# Mutating a helical minibinder against Ogt

The target was an Ogt protein from Bilateria, possibly a single domain of it: MQNTLVLYIVSSIFIFKFNLPYFYIFWFAFLTFVFPPPSLKCFDDSPEPTKRMLSFQGLAELAHREYQAGDFEAAERHCMQLWRQEPDNTGVLLLLSSIHFQCRRLDRSAHFSTLAIKQNPLLAEAYSNLGNVYKERGQLQEAIEHYRHALRLKPDFIDGYINLAAALVAAGDMEGAVQAYVSALQYNPVSKRLLVVFLSQHSRKQTSIV

The starting design was a 70-residue minibinder: SVQDELIALENELEEAIGILTKEKDRALEELKEKGEDTPASRQKALDDFRDTLTPIAIEYLKKRQKVNNQ

Here is the predicted structure of the unmutated complex.
């Protein structure tokens, strides 16, 4: 009640000072302050445009970008929506596996990779994701076997060779790691600098000289 | 100095990778130009790259380990 009176006084002073028509200014102040328009509350109380503009593919691209940006919580929420729509979509299952791996939920990561393999037993990326889980569990030989299986399915799977090389370094097999990394370069020599950096970072690791 | 030796080793490896990559790319292009581009001939060129570079990279690793351990 006190605020309404103050607004009328201020409006009247402003009208007098700027010589504006009292009817329009008073009527405007009355309508906007006493009875604010409902739409001012949320600019557009019809939130549907955002949801309706995101197709399945658009939402999948958003979830992937969120994953790449490290927003795993948002990526998971959007990926769960995709999974509810298409429970057998291997791309969605792979992304869920990767999201859960980054969140340190290894059992859930393995579960989604296993579901992806069930849909497509030739999906190299799923075996590589399982390899990542085994590697984090300290099961290096199981990890190596899964990475090698991924590479049998897809011989030009660059990430598979890189993951294999990292696992072989962790197992103390530096010569095997070099061979795996060189195999990645034979298919995509994106950067020779990356091999040099990799070998330089791991040159202090004890290799089996035998 | 130790750092100068490590930089020299890195430059040698980077140069070898660059040369072998160009040789691989040239071999693949020659296969296309001669009409001999088959999955088998392409894989041979890739395997030649791998088999030539692997021992060079292993030798780099061994040399680098010696420099770091002395």
């Amino acid at each position: 009640m006190q605020n309404t009176l103050v607004l009328y006084i201020v409006s009247s002073i402003f009208i007098f000072k700027f010589n504006l028509p009292y009817f329009y200014i008073f009527w405007f102040a009355f309508l906007t302050f006493v009875f604010p328009p409902p739409s001012l509350k949320c600019f557009d109380d019809s939130p549907e445009p955002t949801k309706r503009m995101l197709s399945f593919q658009g939402l999948a691209e958003l979830a992937h970008r969120e994953y790449q940006a490290g927003d795993f919580e948002a990526a998971e929420r959007h990926c769960m929506q995709l999974w509810r729509q298409e429970p057998d979509n291997t791309g969605v299952l792979l992304l869920l596996s990767s999201i859960h791996f980054q969140c340190r939920r290894l059992d859930r990561s393995a579960h989604f990779s296993t579901l992806a393999i069930k849909q497509n037993p030739l999906l190299a990326e799923a075996y590589s994701n399982l390899g990542n889980v085994y590697k984090e569990r300290g099961q290096l030989q199981e990890a190596i076997e899964h990475y090698r299986h991924a590479l049998r399915l897809k011989p030009d799977f660059i990430d598979g060779y890189i993951n294999l090389a990292a696992a072989l370094v962790a197992a103390g097999d530096m010569e095997g790691a070099v061979q795996a990394y060189v195999s990645a370069l034979q298919y995509n020599p994106v950067s020779k600098r990356l091999l040099v950096v990799f070998l330089s970072q791991h040159s202090r690791k004890q290799t089996s000289i035998v | 100095s130790v750092q100068d030796e490590l930089i020299a080793l890195e430059n040698e490896l980077e140069e070898a990778i660059g040369i072998l990559t160009k040789e691989k790319d040239r071999a693949l292009e020659e296969l296309k130009e001669k009409g001999e581009d088959t999955p088998a001939s392409r894989q041979k060129a890739l395997d030649d790259f791998r088999d030539t570079l692997t021992p060079i990279a292993i030798e780099y690793l061994k040399k680098r380990q010696k420099v770091n351990n002395q």

The site was a mostly helical stretch of the target from Met174 to Arg204, so residue numbers above 70 here always belong to the target. It offered hydrophobic side chains (Val178, Val182, Leu185, Val196, Leu199), polar ones (Gln179, Gln186, Ser200, Ser203) and a positively charged pair, Lys192 and Arg193. The binder's first helix ran past that pair, while its second stretched from Tyr187 across Val182 and Val178 to Ser203.

Binding was never measured, and every structure and outcome described here came from a structure prediction model. Each candidate was built from, and compared with, the baseline, meaning the best design up to that point.

## Leu13Arg

Leu13, on the binder's first helix, rested against target Val196. With arginine there, predicted affinity was much lower. The binder could not be placed reliably, so no new contacts could be read. A long, charged side chain probably suited this hydrophobic patch poorly.

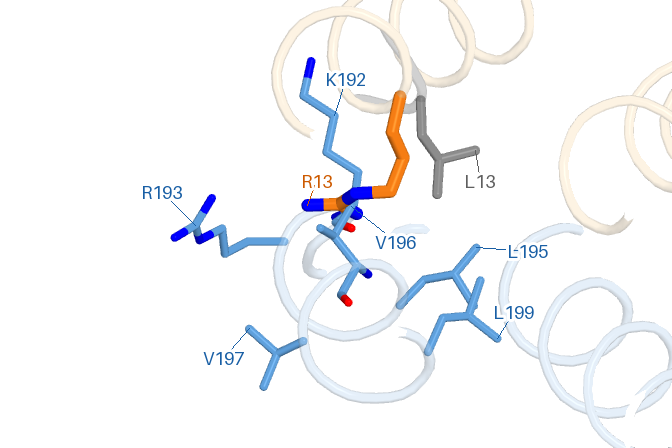
Leu13Arg is overlaid on the baseline pose, with the old side chain gray, the new one orange, and target residues including Leu195, Val196 and Leu199 blue. Throughout, dashed lines are the polar contacts of just the one model drawn; the discussion ignores those that don't recur across predictions.

## Ala57Ile

Ala57, on the second helix, only grazed target Val178, Val182 and Leu199. Isoleucine was predicted to diminish binding sharply, and again no trustworthy pose emerged. The space beside the alanine may have been too tight for a branched side chain.

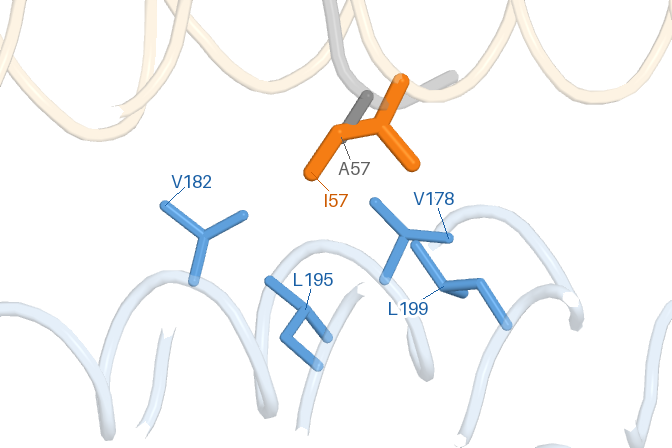
Ala57Ile is shown with target Val178, Val182, Leu195 and Leu199.

## Gly18Asp

Gly18, on the first helix, made marginal contact with target Lys192. Aspartate was predicted to boost binding greatly, and this candidate became the baseline. Asp18 formed a salt bridge with Lys192, the likely source of the gain, although replacing a flexible glycine may also have steadied the helix. Elsewhere, binder Arg50 reached Gln179, while Tyr60 lost its hydrogen bond to Ser200.

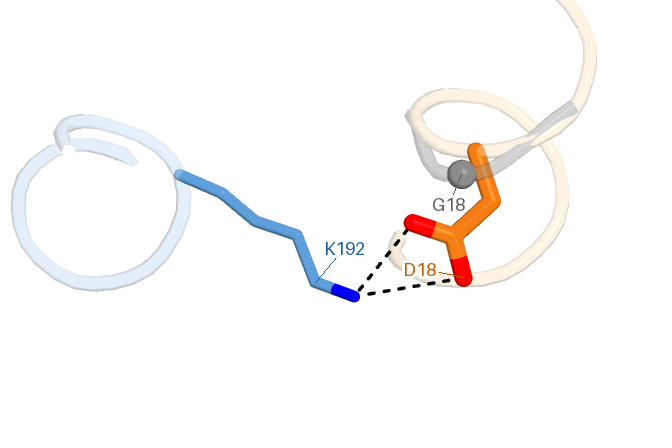
Gly18Asp is shown beside target Lys192.

## Ala57Ile alongside Asp18

In the new baseline, Ala57 lay just within reach of target Val178 and Leu199. Changing it to isoleucine again left predicted affinity much lower. Ile57 pressed against Val178, but nearby binder residues Thr54, Ile58 and Leu61 lost contact with Gln179, Glu175 and Ser203, respectively. The added bulk seemed to prop the helix away from the target.

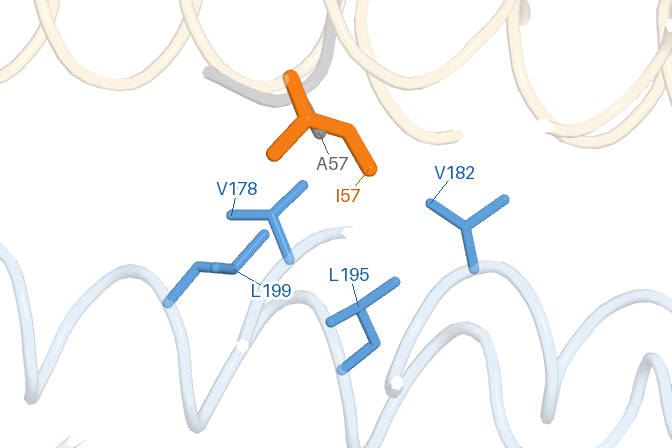
Ala57Ile appears among target Val178, Val182, Leu195 and Leu199.

## Ala57Val

The same alanine, brushing target Val178 and Leu199, next became valine. This mutation was also predicted to diminish binding greatly. Val57 met both residues more fully, yet Thr54 lost Gln179 and Arg64 lost a hydrogen bond to Ser203. Even modest extra bulk may have been too much, and valine also favors helices less than alanine does.

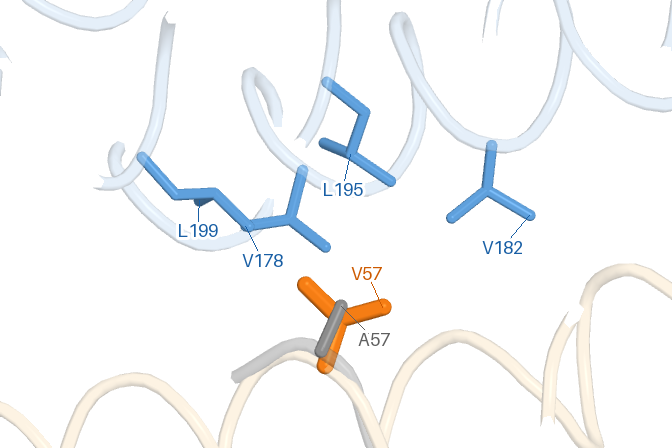
Ala57Val is drawn with target Val178, Val182, Leu195 and Leu199.

## Leu13Tyr

Leu13 now only skimmed target Val196 and Leu199. Predicted affinity was far lower with tyrosine, and the binder's placement was uncertain. Tyrosine and arginine are both larger and more polar than leucine, which suggested a need for a compact hydrophobic residue here.

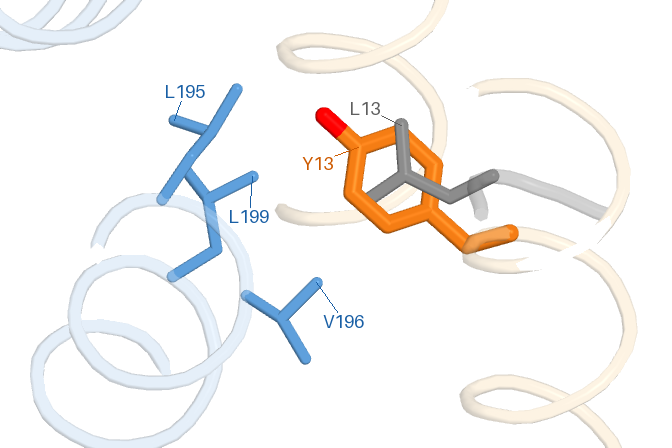
Leu13Tyr is shown near target Leu195, Val196 and Leu199.

## Ile17Glu

Ile17, on the first helix, lay against target Leu185 and Lys192. Glutamate was predicted to diminish binding. It made only glancing contacts, and the salt bridge from Asp18 to Lys192 disappeared. A lysine has a hydrocarbon stem as well as a charged tip, and position 17 probably served the nonpolar part of this surface.

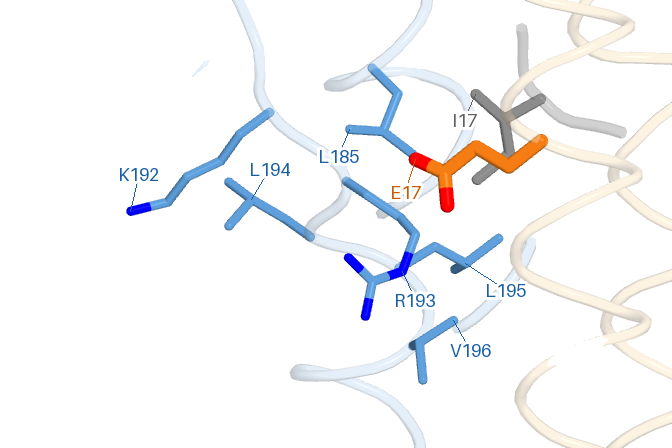
Ile17Glu is shown with target Leu185 and the stretch from Lys192 to Val196.

## Ala57Gly

This mutation removed the methyl group from Ala57, which lightly touched target Val178 and Leu199. Predicted affinity was much lower. Gly57 stayed near both residues, but binder Leu61 lost contact with Leu199. Glycine may have loosened the helix, so alanine appeared to offer both the small size and the helical preference that this position needed.

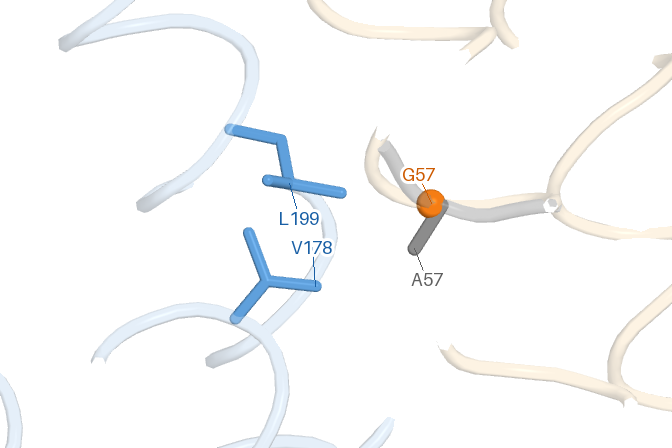
Ala57Gly appears opposite target Val178 and Leu199.

## Asp18Thr

Asp18 held the salt bridge to target Lys192. Replacing it with threonine gave lower predicted affinity. Thr18 still hydrogen-bonded to the lysine, but a neutral hydroxyl was presumably a weaker partner than a carboxylate, supporting the idea that charge mattered here.

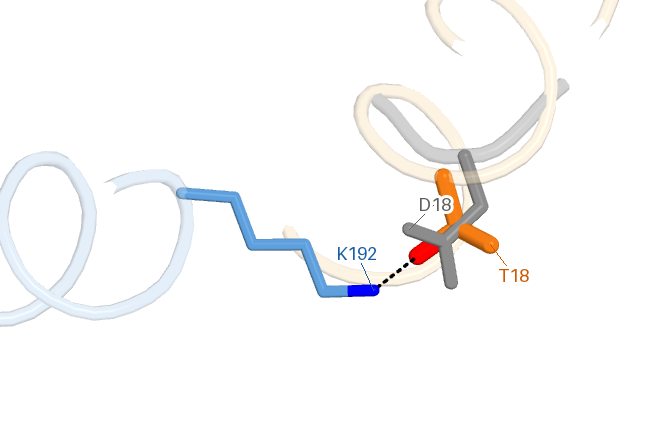
Asp18Thr is drawn next to target Lys192.

## Arg50Glu

Arg50, on the second helix, extended across target Gln179, Val182 and Gln186. Reversing its charge was predicted to diminish binding substantially. Glu50 kept Val182 and formed hydrogen bonds with Ser183 and Gln186, but no longer lay against Gln179. The new bonds apparently could not replace the reach or charge of arginine.

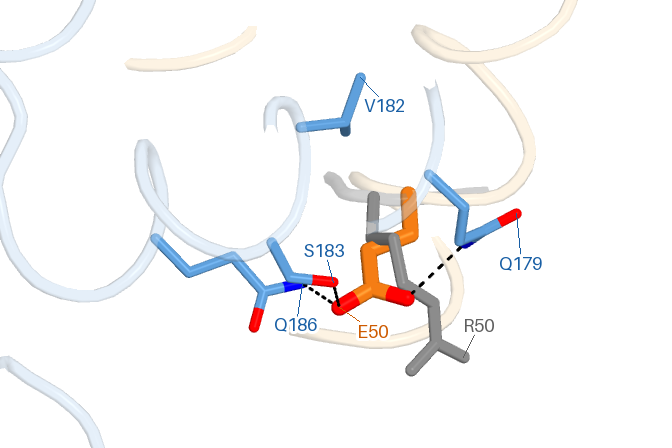
Arg50Glu is shown with target Gln179, Val182, Ser183 and Gln186.

## Glu14Lys

Glu14, on the first helix, formed salt bridges with target Lys192 and Arg193. The lysine candidate had lower predicted affinity. Lys14 leaned on Val196 instead, and the bridges were gone. Their loss, perhaps with repulsion from the positive pair, was the likely cost.

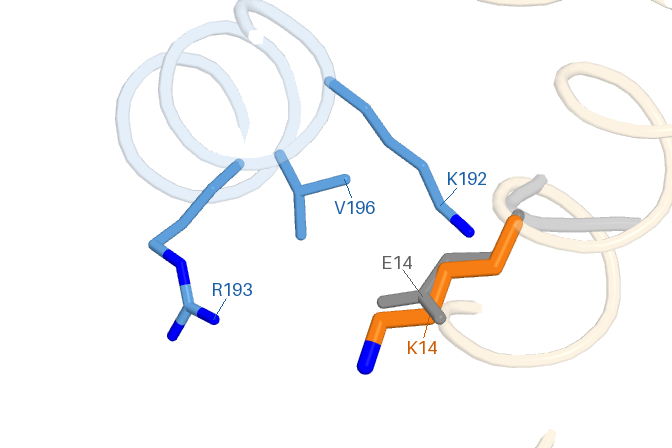
Glu14Lys appears with target Lys192, Arg193 and Val196.

## Arg50Ile

Arg50, spanning target Gln179, Val182 and Gln186, was next exchanged for isoleucine. Predicted affinity was far lower, with no dependable pose to inspect. Together with the glutamate result, this suggested that a shorter side chain, whether acidic or hydrophobic, could not cover this mixed surface as arginine did.

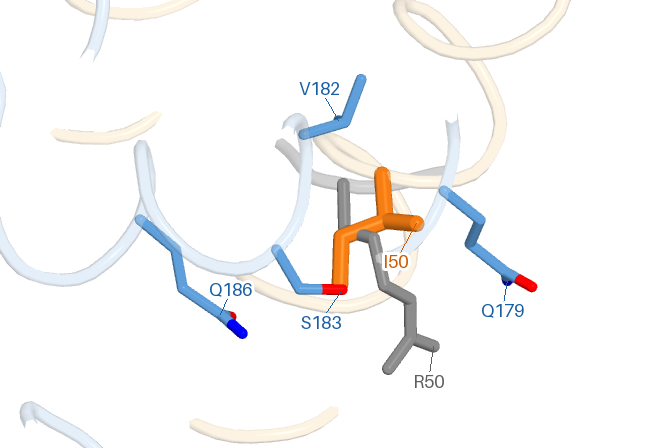
Arg50Ile is drawn with target Gln179, Val182, Ser183 and Gln186.

## Lys24Asp

Lys24, on the first helix, donated a hydrogen bond to the backbone of target Gln186. Aspartate was predicted to diminish binding. The binder shifted, and Asp24 formed a salt bridge with Lys192 while Asp18 lost its own and Ile17 slipped off that lysine. The added acid seemed to compete for a partner that was already engaged.

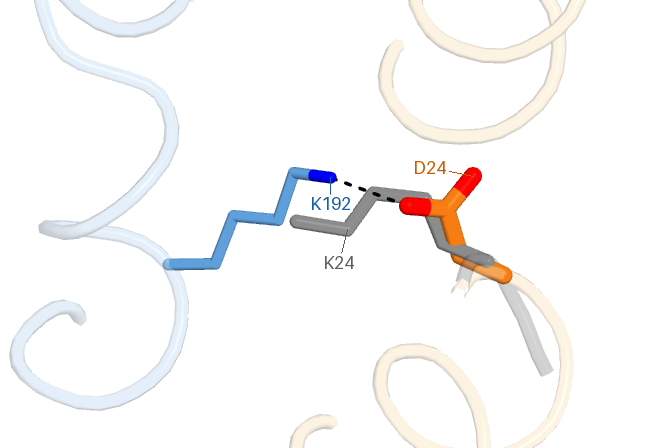
Lys24Asp is shown near target Lys192, with the old binder overlaid on the new pose.

## Asn69Leu

Asn69, near the binder's C-terminus, scarcely reached target Lys205. With leucine, predicted affinity was essentially unchanged, and the baseline was kept. Leu69 only brushed Thr207, so this position was probably too peripheral to matter much.

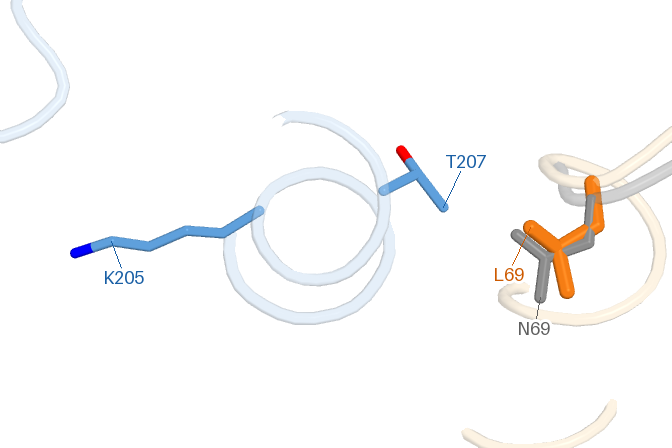
Asn69Leu appears with target Lys205 and Thr207.

## Ile17Val

Ile17, which contacted target Leu185 and Lys192, was shortened by one carbon to valine. The mutation was predicted to diminish binding sharply. Val17 kept Lys192 but lost Leu185, and distant binder residues Arg64 and Asn68 lost hydrogen bonds to Ser203. Isoleucine's full hydrophobic reach seemed important, although the contacts did not explain why valine fared worse than glutamate.

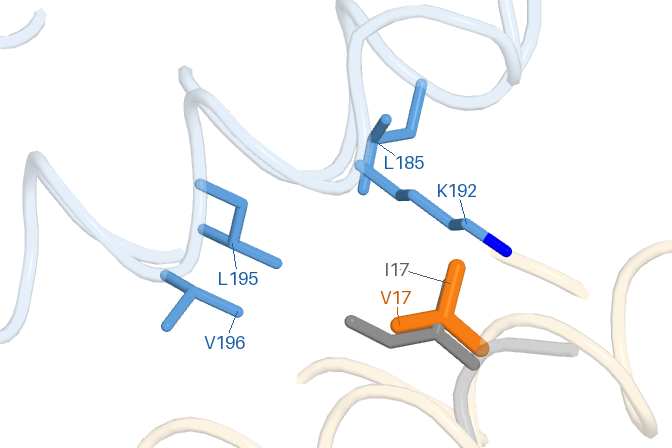
Ile17Val is shown with target Leu185, Lys192, Leu195 and Val196.

## Leu61Trp

Leu61, on the second helix, sat against target Met174, Leu199 and Ser203. Predicted affinity was higher with tryptophan, and this candidate became the baseline. Trp61 kept those contacts and hydrogen-bonded to the backbone of His202, while binder Gln65 lost its bond there. Lys62 also gained a salt bridge with Glu175, and Arg64 a hydrogen bond to Ser200. The indole probably suited this spot by combining a broad nonpolar face with a hydrogen-bond donor.

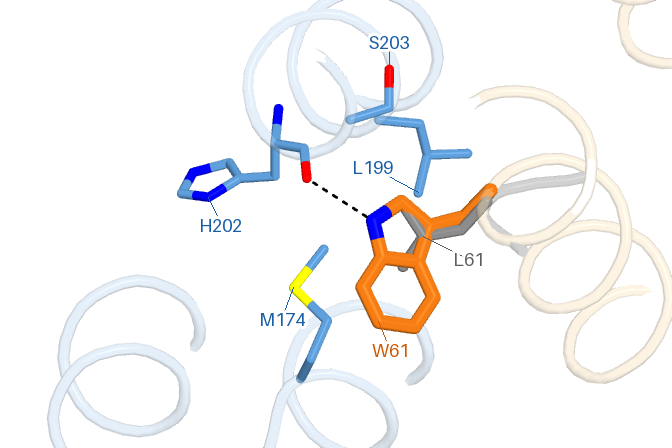
Leu61Trp is drawn with target Met174, Leu199, His202 and Ser203.

## The design with Gly18Asp and Leu61Trp

The best design carried Gly18Asp and Leu61Trp: SVQDELIALENELEEAIDILTKEKDRALEELKEKGEDTPASRQKALDDFRDTLTPIAIEYWKKRQKVNNQ

Its predicted affinity was much higher than that of the starting design, and its interface was modelled with confidence.

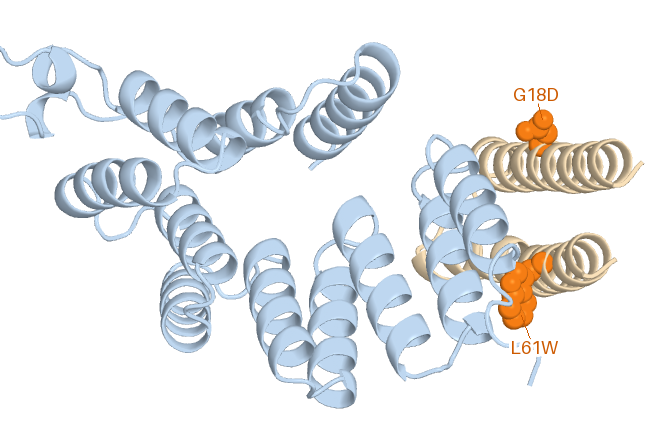
The final complex is shown with the target pale blue, the binder pale orange, and the side chains from Gly18Asp and Leu61Trp as orange spheres.

## What this target wanted from a binder

On the binder's first helix, the predictions favored acids at positions 14 and 18, facing target Arg193 and Lys192. They also favored leucine at 13 and isoleucine at 17 for the adjoining nonpolar surface, and lysine at 24 for the backbone of Gln186.

On the second helix, they favored a long arginine at 50 across Gln179, Val182 and Gln186, a small alanine at 57, and tryptophan at 61 near Met174, Leu199 and His202. Binder Leu46, Phe49, Leu53, Ile58 and Tyr60 supplied further nonpolar contact, but were never varied.

The predictions argued against larger, more polar residues at 13, a positive charge at 14, shorter side chains at 17 or 50, and an acid at 24 that could compete for Lys192. At 57, both adding branched bulk and removing the methyl group were predicted to diminish binding sharply, so a light contact was no guarantee of room for change.